# Nanobody design against a Thermococcus AbrB family regulator

Target, an AbrB family transcriptional regulator from an unclassified Thermococcus, possibly a single domain: METKEPLAKFHANINVKGQLVIPKKDREVLGLERDDVVEIIVRTIEREDSRLRILGSAYVVVKLSSRGLITIPEEIRKALNITPNTVLEVLVIGFHKFNELITEKGKTVLTQLNSRPFRIITPDEEEKLLKKSTAYYSYSISES

Starting nanobody (VHH): EVQLVESGGGLVQAGGSLRLSCVASGITVDIKSAAWYRQPPGNERDWVATILGGFTQYADSVKGRFTVSRDNAKNTLYLQMNSLEPEDTATYYCWDLRSRIWGQGTLVTVSS

Here is the predicted structure of the unmutated complex.
């Protein structure tokens, strides 16, 4: 059985500095703290009454600052026309604890993440990223 | 309506070069955010390169060998491929962010 389930899914707007907050409950469930690195998929959506339409999507590697803030890269904001009025759908698909990242093994992981820290992605790429995330993390739906 | 047409593929020996073109029609603005992808035979489509205005990104496997660029006057996206390897054999597609449309693809075969 294959599932494609993010570690967390929420909606947010950025502030004028391009920042948004990962909700407290999501941070608590995932054990996210300051200086942890989070892999996210960011979707721009357009609201028309009760409907949501996905206009674009990006993969972003971000560092969590105090109070759960993350910053969407300027290049991504420009490419997807993200402003404070833009409703974003955010999928958390991976995380890396700071204490793990400072180990020798963790430094290799961080180097890989930082070689391509953000990119615009297609629906097919979203599917691949979610499938990889589900396969890696123990939060999979078990077969009986 | 909107169409993306790739061209410039073909058979080339390892170490050779090719330049692929992607021409957009039916679009009233220049291509600002677009990408090249490739699908090796029997495999999934993989990202190759992206152009976002003045910012470019490349997959590690092609970094230093491939260059993405555009010609605003011709509304054309290019992929210059140098030092080609057999592993670069694939059908190459362009993808436009704003229209969310794929081209039909152009086959590149790199022989050893």

The target site spans strand residues Ile54 to Ser57 and Phe118 to Ile120, helix residues Glu75, Ala79, Leu80, Pro123, Glu125 and Lys128, and loop residues Arg116, Ile121 and Thr122.

All structures and outcomes here are computed, and none is measured. Numbering runs sequentially along each chain, without an antibody scheme. Each candidate mutates the best design so far and is compared with it, beginning with the starting nanobody, which has no reliable modelled placement on the target.

## 1. R100F

R100F, in CDR3, gives a predicted loss. The nanobody cannot be placed confidently with either the charged arginine or the aromatic phenylalanine, so contacts offer no explanation.

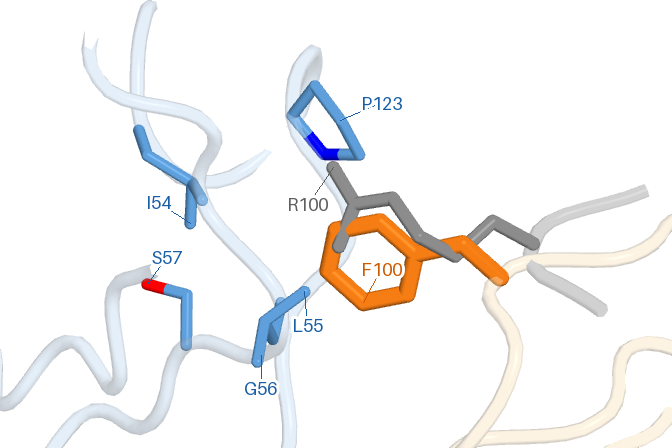
R100F near target Ile54, Leu55 and Pro123, with the old side chain gray, the new one orange and target residues blue. The close-ups each come from a single predicted structure, whose polar contacts are dashed; the description keeps to bonds found in a majority of the models.

## 2. I31L

I31L, in CDR1, brings a large predicted gain and is carried forward. The nanobody now settles into a pose, although Leu31 makes no lasting target contact. Moving the side chain's branch away from the backbone may help indirectly, through the shape of the loop.

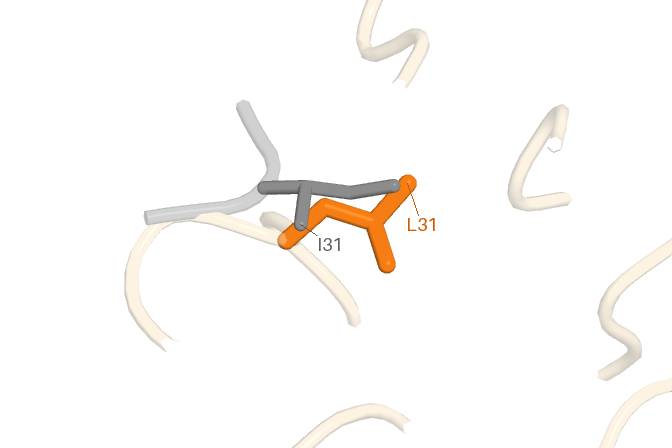
I31L, with no target residue close enough to draw.

## 3. L52F

With L52F in CDR2, the predicted loss is large. Leu52 rests against target Ile120, whereas the phenylalanine variant has no dependable pose. Both residues are hydrophobic, which suggests that the rigid ring is the wrong size or shape here.

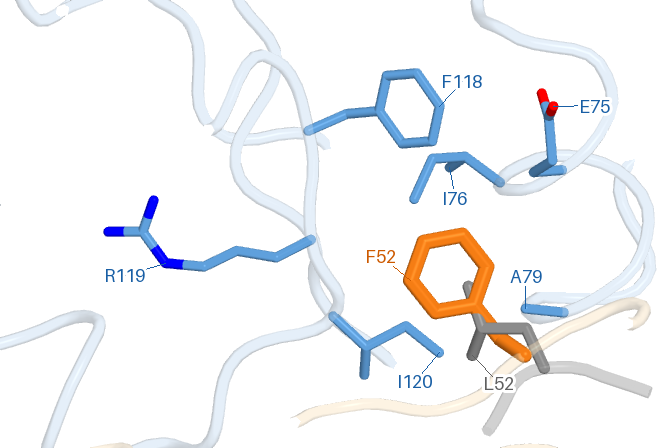
L52F beside target Ala79, Phe118 and Ile120.

## 4. F55P

F55P, also in CDR2, causes a large predicted loss. The binder's Phe55 lies against target Glu75 and Phe118, and with proline the placement becomes uncertain. Proline removes a broad aromatic surface and restricts the backbone, and either effect could matter.

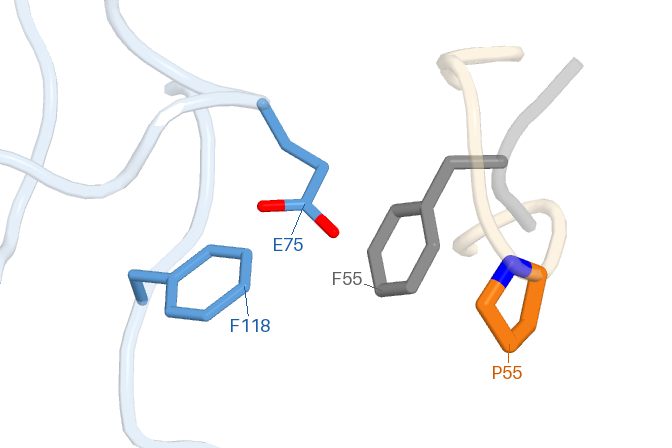
F55P with target Glu75 and Phe118.

## 5. L31Y

A predicted loss follows from L31Y. Neither leucine nor tyrosine holds a contact with the target from this CDR1 position, so the interface does not explain the difference. Leu31 stays.

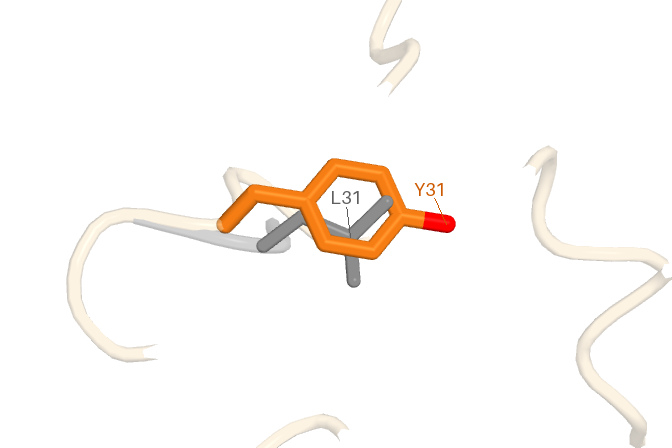
L31Y, with no target residue within drawing range.

## 6. T50V

T50V, in CDR2, produces a large predicted loss. Thr50 only grazes target Arg116, yet the valine variant has no reliable pose. Since valine keeps the shape and replaces a hydroxyl with a methyl, polarity may matter here, although no hydrogen bond to the target accounts for it.

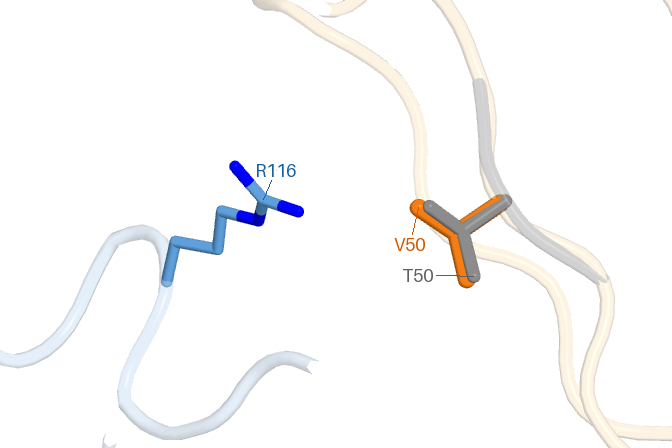
T50V near target Arg116, with the variant laid onto the earlier design's pose.

## 7. L97R

For L97R in CDR3, the result is a large predicted loss. Leu97 sits on a hydrophobic patch formed by target Ala79, Leu80 and Ile120, and with arginine the nanobody is no longer placed with confidence. Burying a long, charged side chain there is probably costly.

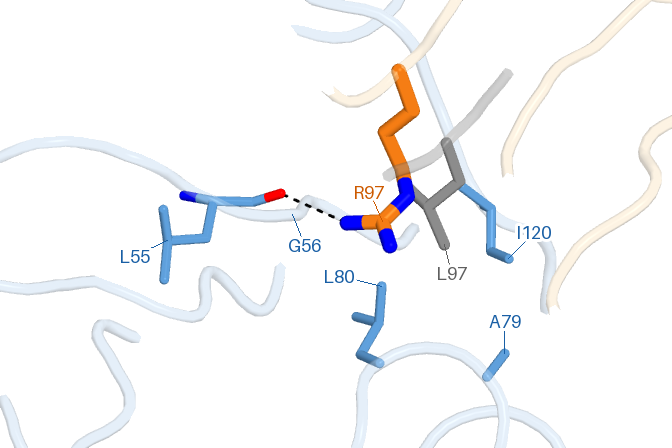
L97R facing target Ala79, Leu80 and Ile120.

## 8. L52V + F55Y

Together, L52V + F55Y give a large predicted loss. The CDR2 contacts of Leu52 with target Ile120, and of Phe55 with target Glu75 and Phe118, give way to an uncertain pose. Valine shortens one side chain and tyrosine adds a hydroxyl to the other, but their effects cannot be separated.

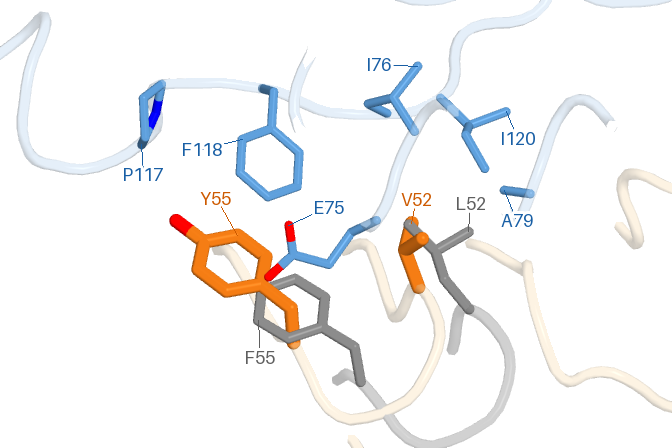
L52V + F55Y with target Glu75, Ala79, Phe118 and Ile120.

## 9. L97V

L97V yields a large predicted gain and becomes the best design so far. Of the three target residues that Leu97 touches, Val97 keeps only Ile120, while the binder's Arg98 gains a hydrogen bond to the backbone of target Lys78. A smaller side chain that is still hydrophobic may let CDR3 seat more comfortably, even though it touches less.

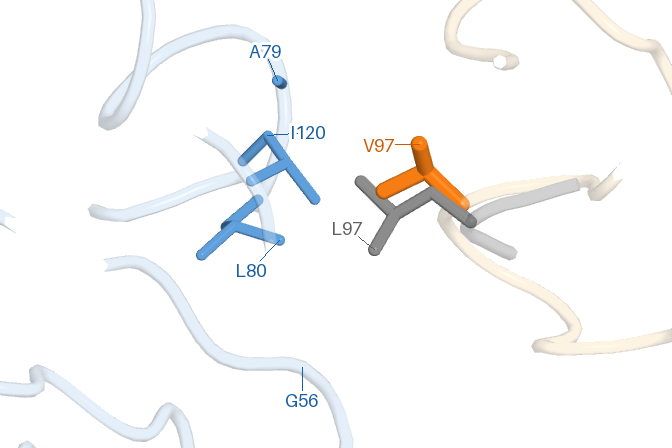
L97V next to target Ala79, Leu80 and Ile120.

## 10. S99A

S99A, in CDR3, leaves the prediction about unchanged and is not kept. Neither serine nor alanine engages the target steadily. The neighbouring Arg98 picks up a hydrogen bond to target Asn81, with no evident benefit.

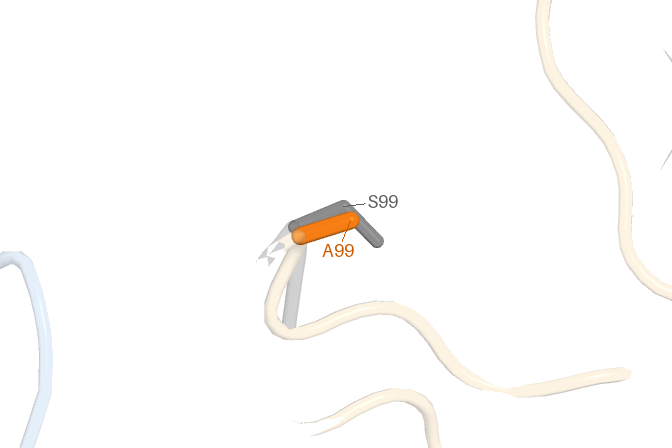
S99A, with no target residue near enough to show.

## 11. S33I

A large predicted loss comes with S33I in CDR1. Isoleucine touches target Ala79 just as serine does, but the binder's Leu52 loses its contact with target Ile120. The bulky, β-branched side chain may push CDR2 out of position.

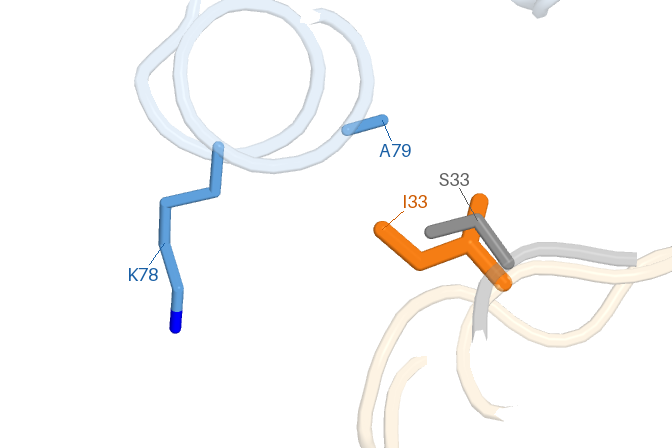
S33I beside target Lys78 and Ala79.

## 12. S33N + G54D

S33N + G54D make a predicted gain, and both are carried forward. In CDR1, Asn33 keeps serine's contact with target Ala79. In CDR2, Asp54 has no stable target contact, like the glycine before it. The hydrogen bond from the binder's Arg98 to the backbone of target Lys78 disappears. These contacts do not explain the gain, and neither mutation can be credited alone.

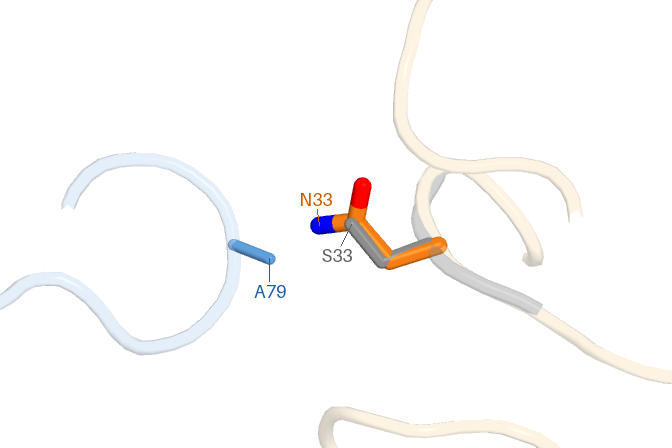
S33N against target Ala79.

## 13. V97Q

V97Q leads to a large predicted loss. Gln97 keeps valine's contact with target Ile120, reaches Leu80 and hydrogen-bonds to the backbone of target Leu55. Elsewhere, the binder's Leu52 leaves target Ala79, and the backbone of its Tyr58 loses a hydrogen bond to target Arg116. A longer, polar side chain on this hydrophobic patch seems to disturb more than its new bond repays.

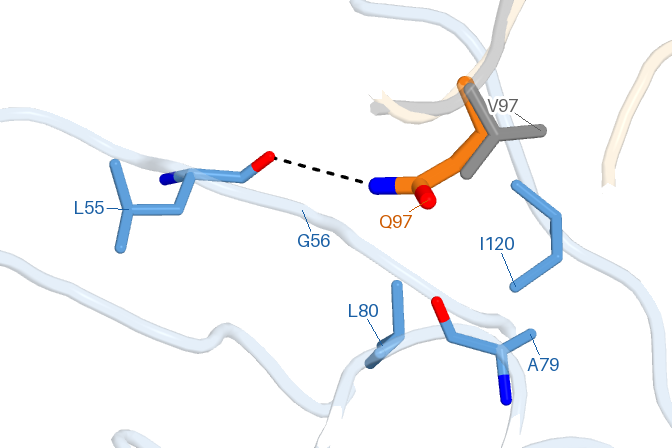
V97Q with target Leu55, Leu80 and Ile120.

## 14. L52Y + R100K

The pair L52Y + R100K results in a large predicted loss. Tyr52 keeps leucine's contact with target Ile120 and hydrogen-bonds to that residue's backbone, but gives up Ala79. Lys100 keeps arginine's contact with target Leu55 and bonds to the backbone of target Ile54, but gives up Pro123.

Target Arg116 also loses its packing with the binder's Trp47 and its hydrogen bond to the Tyr58 backbone. A poorly fitting ring at position 52 would agree with L52F, but the lysine may share responsibility.

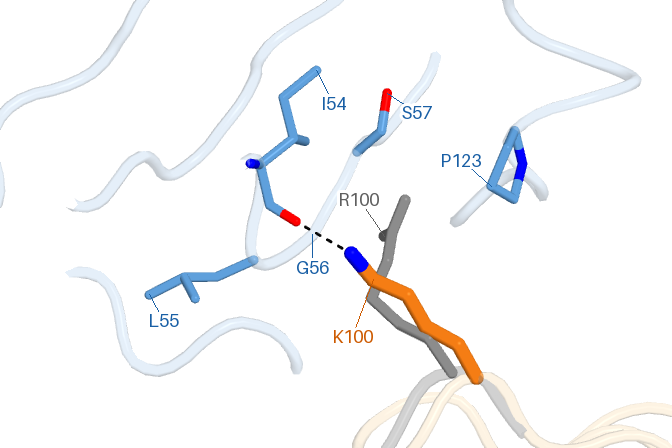
R100K near target Ile54, Leu55 and Pro123.

## 15. V97L

Restoring leucine with V97L is a predicted loss. Leu97 again touches target Ala79 and Leu80 as well as Ile120. However, target Arg116 loses both its hydrogen bond to the binder's Tyr58 backbone and its salt bridge with Asp60, and the binder's Arg100 comes away from target Leu55. Extra bulk at position 97 appears to shift the wider interface.

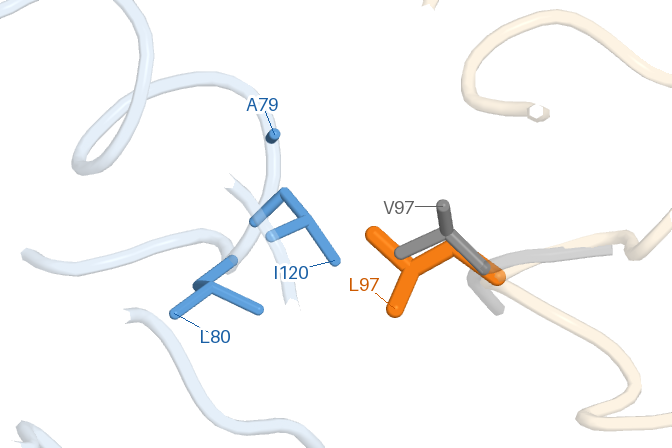
V97L against target Ala79, Leu80 and Ile120.

## 16. R98F

R98F, in CDR3, registers a predicted loss. Arginine and phenylalanine both only brush target Leu55, so contacts leave the result unexplained. Putting a hydrophobic ring at a position that is probably exposed may be unfavorable.

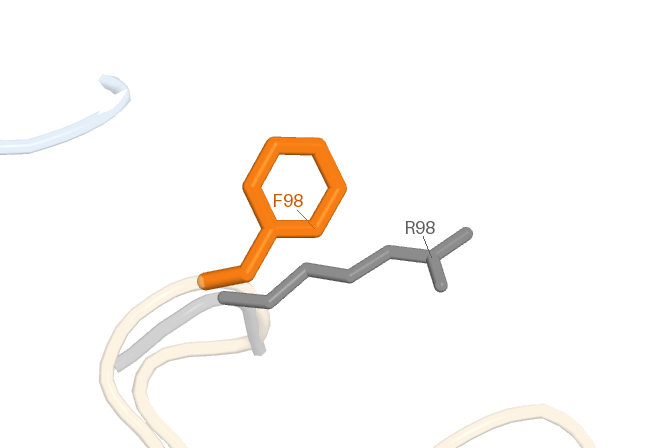
R98F, with no target residue close enough to appear.

## What the target wants from a binder

The best design overall is candidate 12, carrying I31L + S33N + G54D + L97V. It shows a large predicted gain over the start and has a confidently modelled interface.

Its sequence: EVQLVESGGGLVQAGGSLRLSCVASGITVDLKNAAWYRQPPGNERDWVATILGDFTQYADSVKGRFTVSRDNAKNTLYLQMNSLEPEDTATYYCWDVRSRIWGQGTLVTVSS

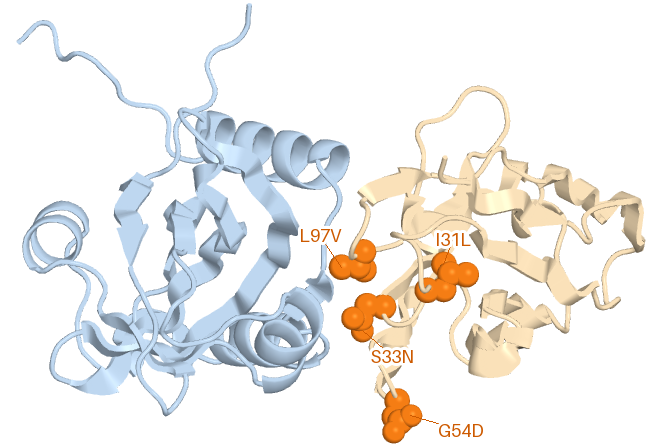
The final complex, with the target pale blue, the binder pale orange and side chains that differ from the start as orange spheres.

The predictions favor a closely fitted hydrophobic centre. The binder's Leu52, Trp95 and Val97 gather around target Ile120, and its Phe55 covers target Glu75 and Phe118. Valine suits position 97 better than leucine, glutamine or arginine, and every candidate that replaces Leu52 or Phe55 is a large predicted loss. At binder position 33, next to target Ala79, serine and asparagine are accommodated, while isoleucine fares poorly.

Framework and polar contacts surround this centre, most of them not tested by mutation. Target Arg116 meets the binder's Trp47, Asp60 and Tyr58 backbone. The binder's Gln57 hydrogen-bonds to the target Phe118 backbone, Tyr37 bonds to target Glu125, and Glu44 forms a salt bridge with target Lys128. Its Tyr37, Trp95 and Trp102 pack around target Thr122, and Arg100 lies along target Leu55 and Pro123.

The predictions also favor keeping Leu31, Thr50 and Arg98, despite their scant direct contact. They argue against adding bulk or polarity near target Ile120, even for a new hydrogen bond, especially when the contacts with target Arg116 are lost in exchange.